The target was a DUF6908 domain-containing protein from Sphingobacteriaceae, possibly a single domain of it. Its site combined a helical face bearing acidic and hydrophobic side chains with neighbouring strands and a loop.

Target sequence: MKSLNENSTAIFCCLIKMMAGSEHLEIANEPFPPLTIEKVGEGVKTPMGAACVYSLGHYNRQLGELMLEKEMWFLILDNRSGSPIDFEKADVFPCMFQQTNFDIIQESIEFKNGIMGNVDTELQEEHVYLATLWLCDIEQQSFLRW

Starting minibinder, 74 residues: RKLMTVLLLRFYEIAKQSPSFTDEDLEKIKKIPLDKIKSPDELFEAFKEIFSDEELKKKLEKQIKEYKDYLKNN

Computed backbone of the complex, before any changes:
Amino acid sequence: MKSLNENSTAIFCCLIKMMAGSEHLEIANEPFPPLTIEKVGEGVKTPMGAACVYSLGHYNRQLGELMLEKEMWFLILDNRSGSPIDFEKADVFPCMFQQTNFDIIQESIEFKNGIMGNVDTELQEEHVYLATLWLCDIEQQSFLRW
Amino acid sequence: RKLMTVLLLRFYEIAKQSPSFTDEDLEKIKKIPLDKIKSPDELFEAFKEIFSDEELKKKLEKQIKEYKDYLKNN
């Protein structure tokens, strides 16, 4: 299993903290299209413990309509010692990526009945790199509220 | 090869920020035969044939360097 690096994990966990307990957050940041963060699963069983699944999405305009352009799902293992701000111990793993304008749908982790199955480690490494670039852009575009 | 899709998507993100980027440019990008591209430099050359913007070409060159550095460290 390939996890996000420490910096990317911190950025992603900041987005989760911005949700403030909500299961969905849309972050407006003109002139950039909106960013979404959503809790899409919980109680997922893995060999490393229970996990949640979060979706990170970015919109774009197509034919005057605001459409989801790219989306990545992240499996989050909570190894924290009970501190709500100890993000350095969170394990975050990409598990699905799609980019609609290129007709790309890629699953690096299989799930069956809320249980983690096979992992395509090479594909997951590609998604970790993509997430690194994307989360850095999110920070540089000032989406975050630390 | 395995990161060619990621690099293509990154080049697209950079290109679409250009004020001259069009839907026709997107269609040309989608036609790049990614299965036949064997290196980051080949991908860069294919991308450059679509665009004449020199500032865009400089940004793509920077991204190739960052990609090659990533491969060395991973």

All structures and effects on binding were computed from predicted complexes, not measured.

Binder helix 1 supplied much of the starting interface. V6 lay against target E126, Y129 and L130, and L9 against target F97, Q99, F102 and I104. Y12 hydrogen-bonded to target E69 and N101, while R10, E13 and K16 formed salt bridges with target D137, K70 and E69, respectively. Binder helix 2 covered target F102, and helix 4 met target Y129. All changes below were made in the binder.

## Trial 1

With V6→M/Y12→S/L26→F, the modelled interaction got much weaker. The binder could not be placed reliably, so its new contacts were unknown. Serine probably lacked the reach for Y12's hydrogen bonds to target E69 and N101, though methionine near target Y129 or phenylalanine near target F102 could also have caused crowding.

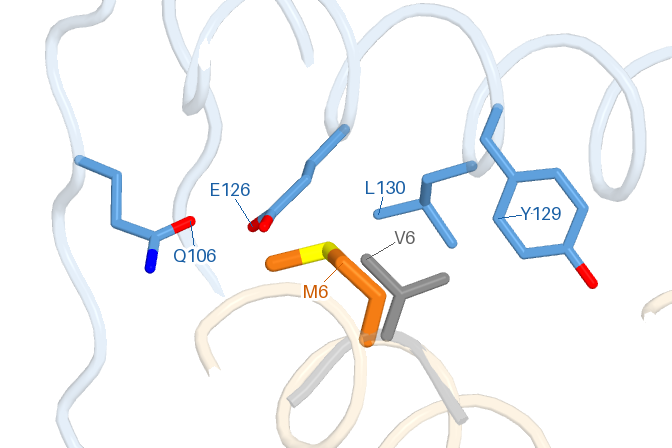
V6→M beside target E126, Y129 and L130, with the old side chain gray, the new one orange and target residues blue. Each close-up shows one of several predicted models, with close polar atoms joined by dashes; the discussion ignores those that don't recur across predictions.

## Trial 2

E13→D/N74→F weakened the modelled interaction. D13 kept the salt bridge to target K70 and no longer sat close to the like-charged target E69, while the terminal F74 only grazed target E125. These contacts did not explain the loss.

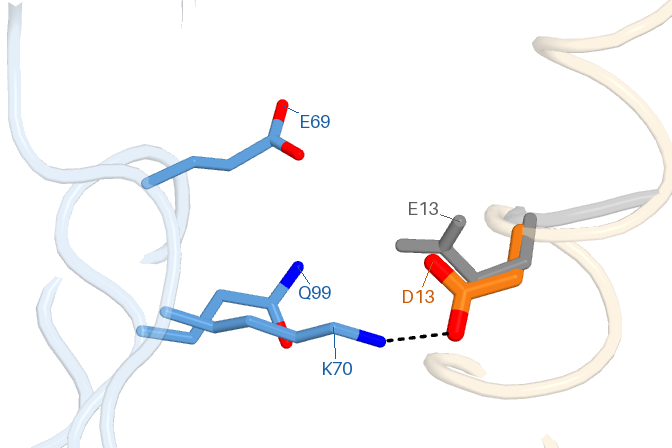
E13→D with target E69, K70 and Q99.

## Trial 3

Y12→W/E13→I/L26→A gave a weaker modelled interaction, with no dependable placement. Tryptophan lacks tyrosine's hydroxyl, isoleucine cannot form a salt bridge with target K70, and alanine offers little surface to target F102. Any of these could have contributed.

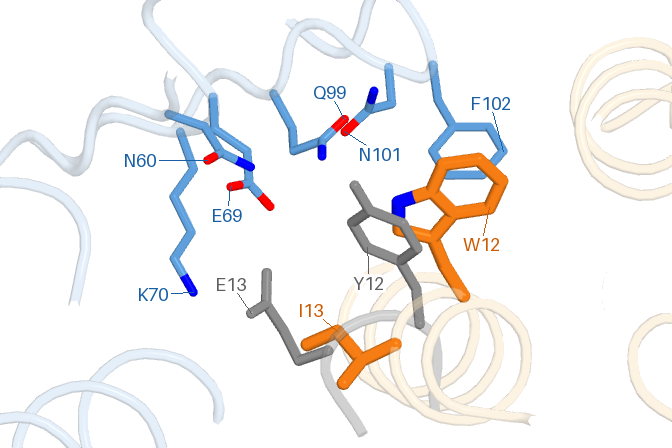
Y12→W/E13→I among target E69, K70, N101 and F102.

## Trial 4

After K16→L/E66→W, the modelled interaction was weaker. L16 gave up the salt bridge to target E69 and merely brushed that residue and target N60. On helix 4, W66 made fuller contact with target Y129, but the added packing apparently did not make up for the lost charge pair.

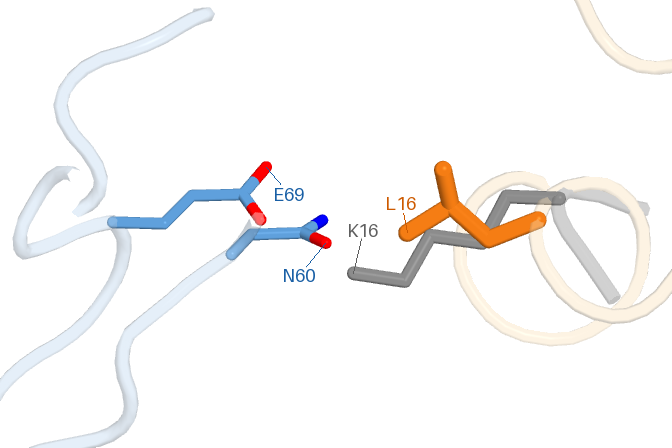
K16→L near target N60 and E69.

## Trial 5

R10→K/Y12→G/Q63→H made the modelled interaction far weaker and left the binding mode uncertain. Glycine removed the side chain that had met target E69, N101 and F102, and may have loosened helix 1. Lysine kept R10's charge but perhaps not its reach to target D137. Q63 had been only marginally in contact with target Y129 and L133.

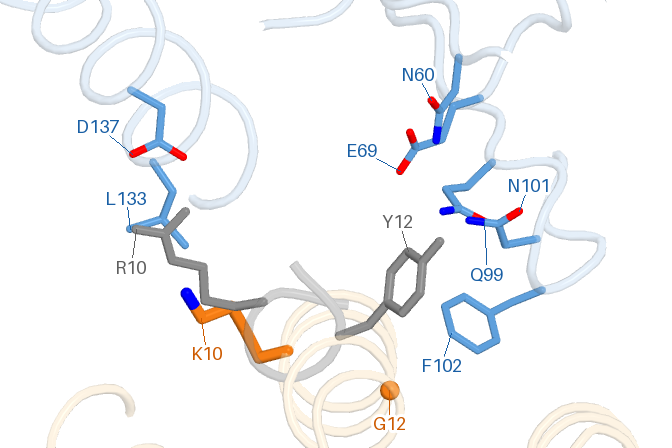
R10→K/Y12→G with target E69, N101, F102, L133 and D137.

## Trial 6

The modelled interaction under V6→I/E13→K got much weaker, and no reliable complex emerged. Lysine put a positive charge where glutamate had paired with target K70, plausibly turning attraction into repulsion. Isoleucine's extra bulk near target Y129 and L130 could not be judged separately.

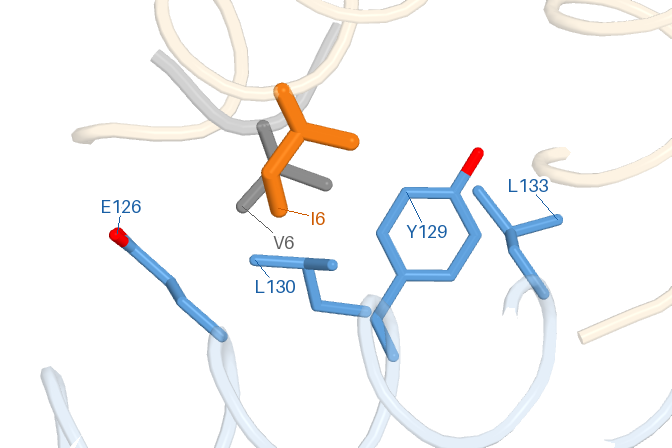
V6→I beside target E126, Y129, L130 and L133.

## Trial 7

Y12→N/L26→W/Y70→M left the modelled interaction weaker and the binder's position unresolved. Asparagine can hydrogen-bond, but it is shorter than tyrosine and has no ring to lay against target F102. The other changes added bulk beside that same target residue and removed an aromatic partner of target Y129, so the cause stayed ambiguous.

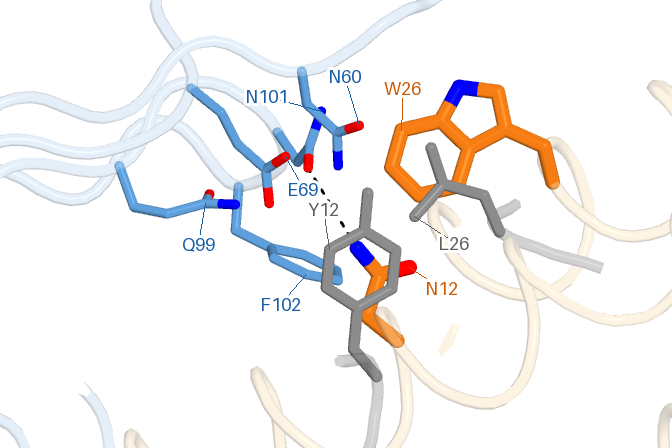
Y12→N/L26→W around target E69, N101 and F102.

## Trial 8

K16→E/I29→Y produced a weaker modelled interaction. E16 found a hydrogen bond to target N60, but replaced the salt bridge to target E69 with a close approach of like charges. Y29 rested on target F102 as isoleucine had. Together with trial 4, this suggested that position 16 benefited from a positive charge.

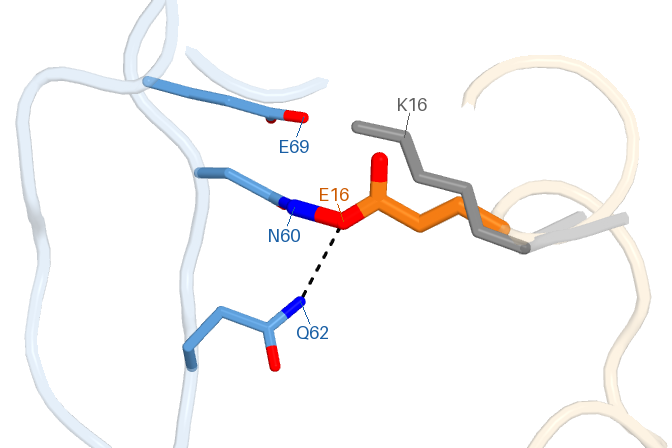
K16→E with target N60, Q62 and E69.

## Trial 9

Y67→F/Y70→F left the modelled interaction essentially unchanged. Both helix 4 rings still lay against target Y129, suggesting that their hydroxyls contributed little. The starting sequence remained the best design so far.

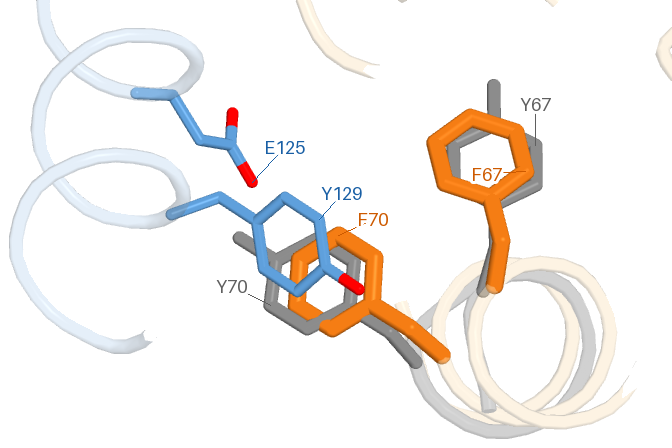
Y67→F/Y70→F beside target E125 and Y129.

## Trial 10

With L8→F/L26→Y/P33→Y, the modelled interaction got much stronger. F8 settled against target F102, which leucine had hardly reached. On helix 2, Y33 met target F102 and I104, whereas proline had made no steady contact. Y26 faced target Q62 instead of F102.

Enclosing this hydrophobic patch with aromatic rings probably outweighed the loss of K30's hydrogen bond to the target N101 backbone and of Y67's contact with target Y129, although no change was tested alone. All three were carried forward.

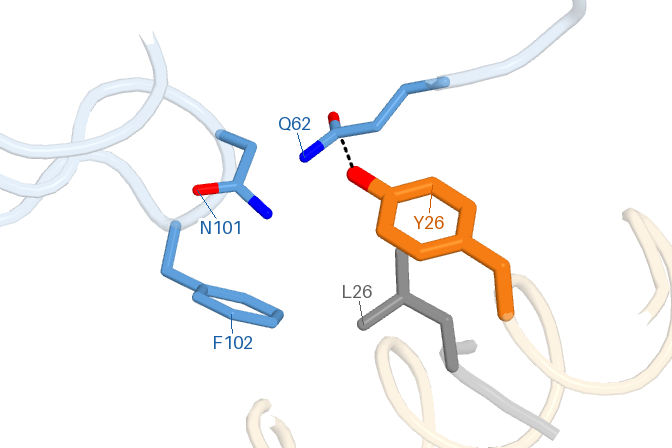
L26→Y with target Q62, N101 and F102.

## Trial 11

L9→A/K30→R sharply weakened the modelled interaction relative to the new best design so far, and gave no trustworthy placement. L9 had nestled among target F97, Q99 and F102, where alanine would probably leave a gap. An effect of replacing K30, which also touched target F102, could not be excluded.

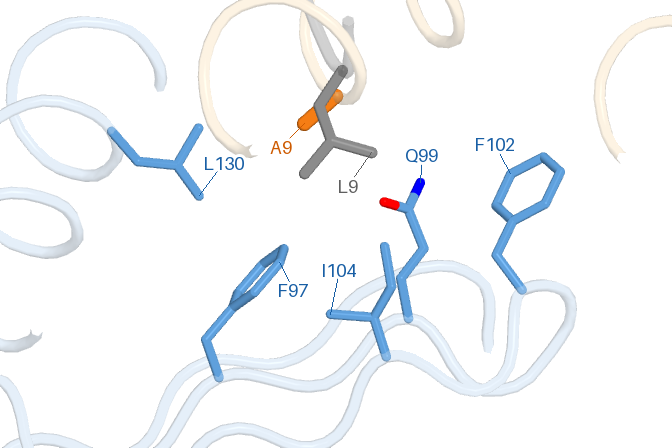
L9→A among target F97, Q99, F102, I104 and L130.

## Trial 12

Following I29→T/Y70→V, the modelled interaction got weaker. Position 29 skimmed target F102 before and after, and V70 still met target Y129, so the contacts gave no clear explanation. Valine may have covered the target ring less well than tyrosine or the phenylalanine of trial 9.

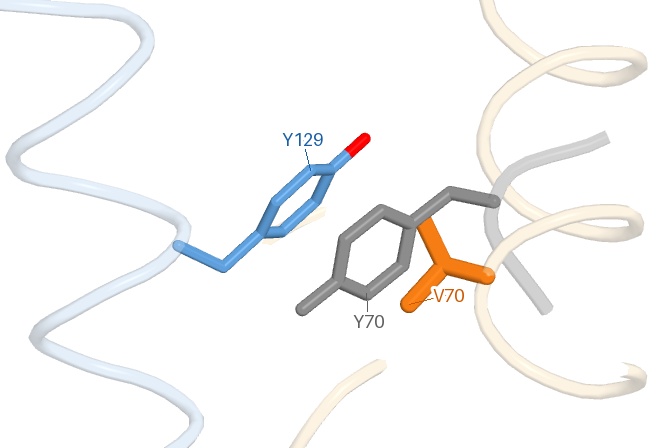
Y70→V beside target Y129.

## Trial 13

D23→V/Y26→H kept the modelled interaction about level. V23 lay against target L63 as aspartate had. H26 exchanged contact with target Q62 for packing on target F102 and a hydrogen bond to target N101, and K30 gained a salt bridge to target D103. These new polar contacts brought no evident net benefit, and neither change was kept.

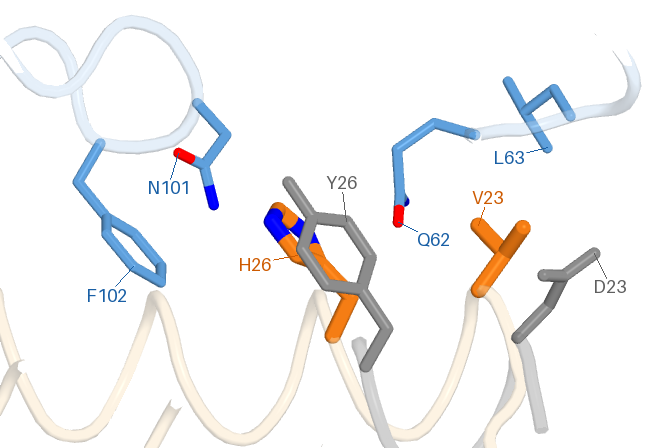
D23→V/Y26→H with target Q62, L63, N101 and F102.

## Trial 14

V6→P/Y26→L strengthened the modelled interaction. P6 retained valine's contacts with target Y129 and L130 and added target E126, while the restored L26 met target N101. Elsewhere, L9 reached target L130 and Y67 regained target Y129, though Y12 lost its contact with target E69.

Proline is often tolerated near the start of a helix, and its compact ring may have suited this spot, but its effect was not isolated. The result also suggested that Y26 had not been essential in trial 10. Both changes entered the best design so far.

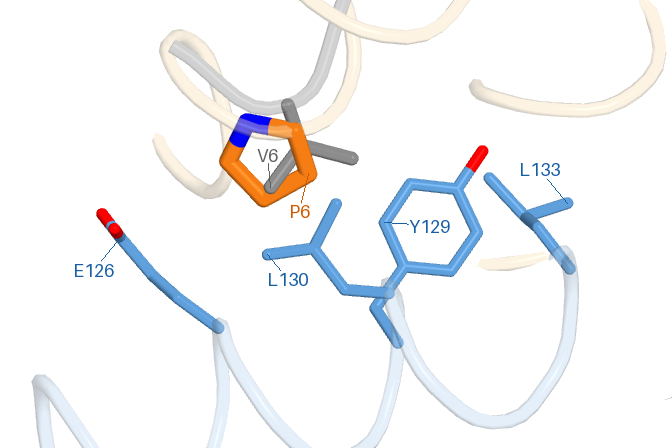
V6→P against target E126, Y129, L130 and L133.

## Trial 15

P6→R/Y12→K led to a far weaker modelled interaction, without a credible binding mode. Arginine brought a long, charged chain to a position that had packed against target Y129 and L130. Lysine replaced the tyrosine that had hydrogen-bonded to target N101 and touched target F102. The acidic target residues nearby apparently offered too little compensation.

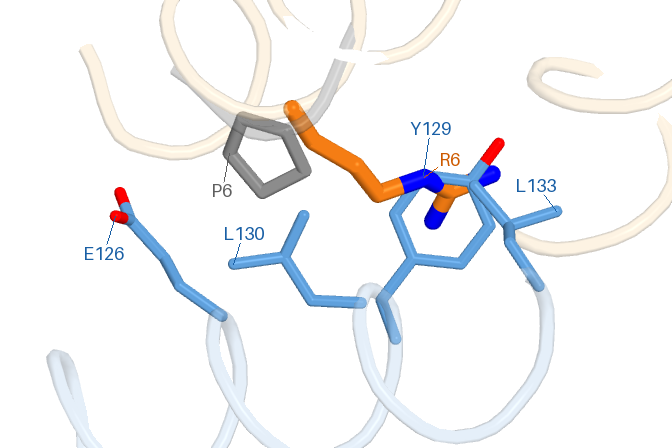
P6→R, laid onto the earlier design's pose, with target E126, Y129, L130 and L133.

## Trial 16

With L3→K/R10→F, the modelled interaction became much weaker. K3 lost leucine's packing against target E126 and Y129 and scarcely reached target E122. F10 still met target L133 but could not form the salt bridge to target D137. Both losses plausibly mattered, and Y12's recovered hydrogen bond to target E69 did not rescue the design.

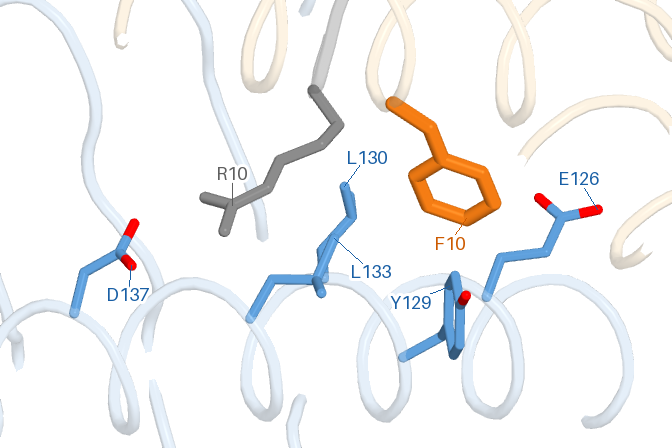
R10→F near target L130, L133 and D137.

## Trial 17

K2→R/E13→D made the modelled interaction stronger, and both changes were kept. In the binder's N-terminal loop, R2 formed a salt bridge with target E125, which lysine had only grazed. D13, like glutamate, paired with target K70 while remaining close to target E69. Since E13→D had also been part of the weaker design in trial 2, the new arginine pair was the likelier source of the gain, though this was unproven.

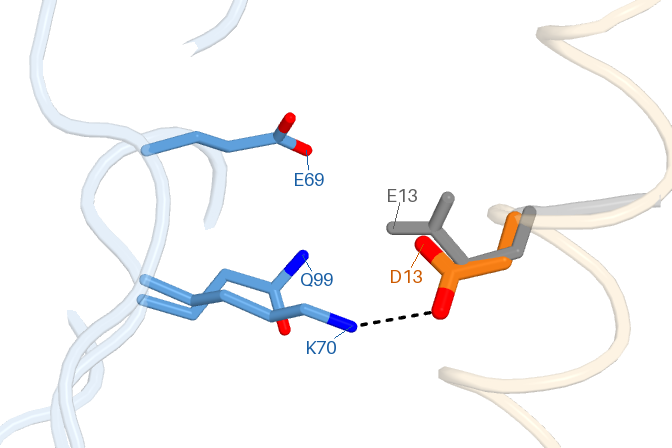
E13→D beside target E69, K70 and Q99.

## Final design

The trial 17 design was the best overall. It carried K2→R/V6→P/L8→F/E13→D/P33→Y, with a confidently predicted interface and a modelled interaction much stronger than at the start.

Final sequence: RRLMTPLFLRFYDIAKQSPSFTDEDLEKIKKIYLDKIKSPDELFEAFKEIFSDEELKKKLEKQIKEYKDYLKNN

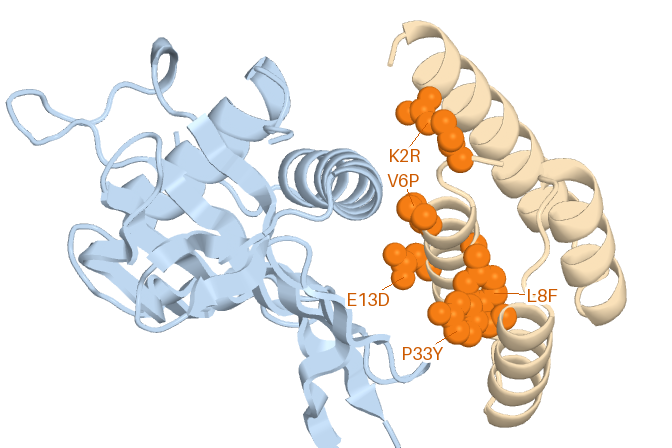
The whole final complex, with the target pale blue, the binder pale orange and side chains that differ from the start as orange spheres.

## What the predictions favored

Because changes came in groups, preferences at single positions remained inferences. The predictions favored covering two hydrophobic patches. Around target F97, F102 and I104, this meant leucine at binder position 9 and aromatic rings at 8 and 33, supported by I29 and K30. Around target Y129 and L130, it meant leucine at binder position 3, compact proline or valine at 6, and tyrosine or phenylalanine at 67 and 70.

They also favored binder Y12, hydrogen-bonded to target E69 and N101, and complementary charges: arginines at binder positions 2 and 10 for target E125 and D137, an acid at 13 for target K70, and lysine at 16 for target E69.

In the binder, the predictions argued against replacing Y12, shrinking L9 or the ring at 70, putting a larger side chain at 6 or a lysine at 3, and removing or reversing the paired charges.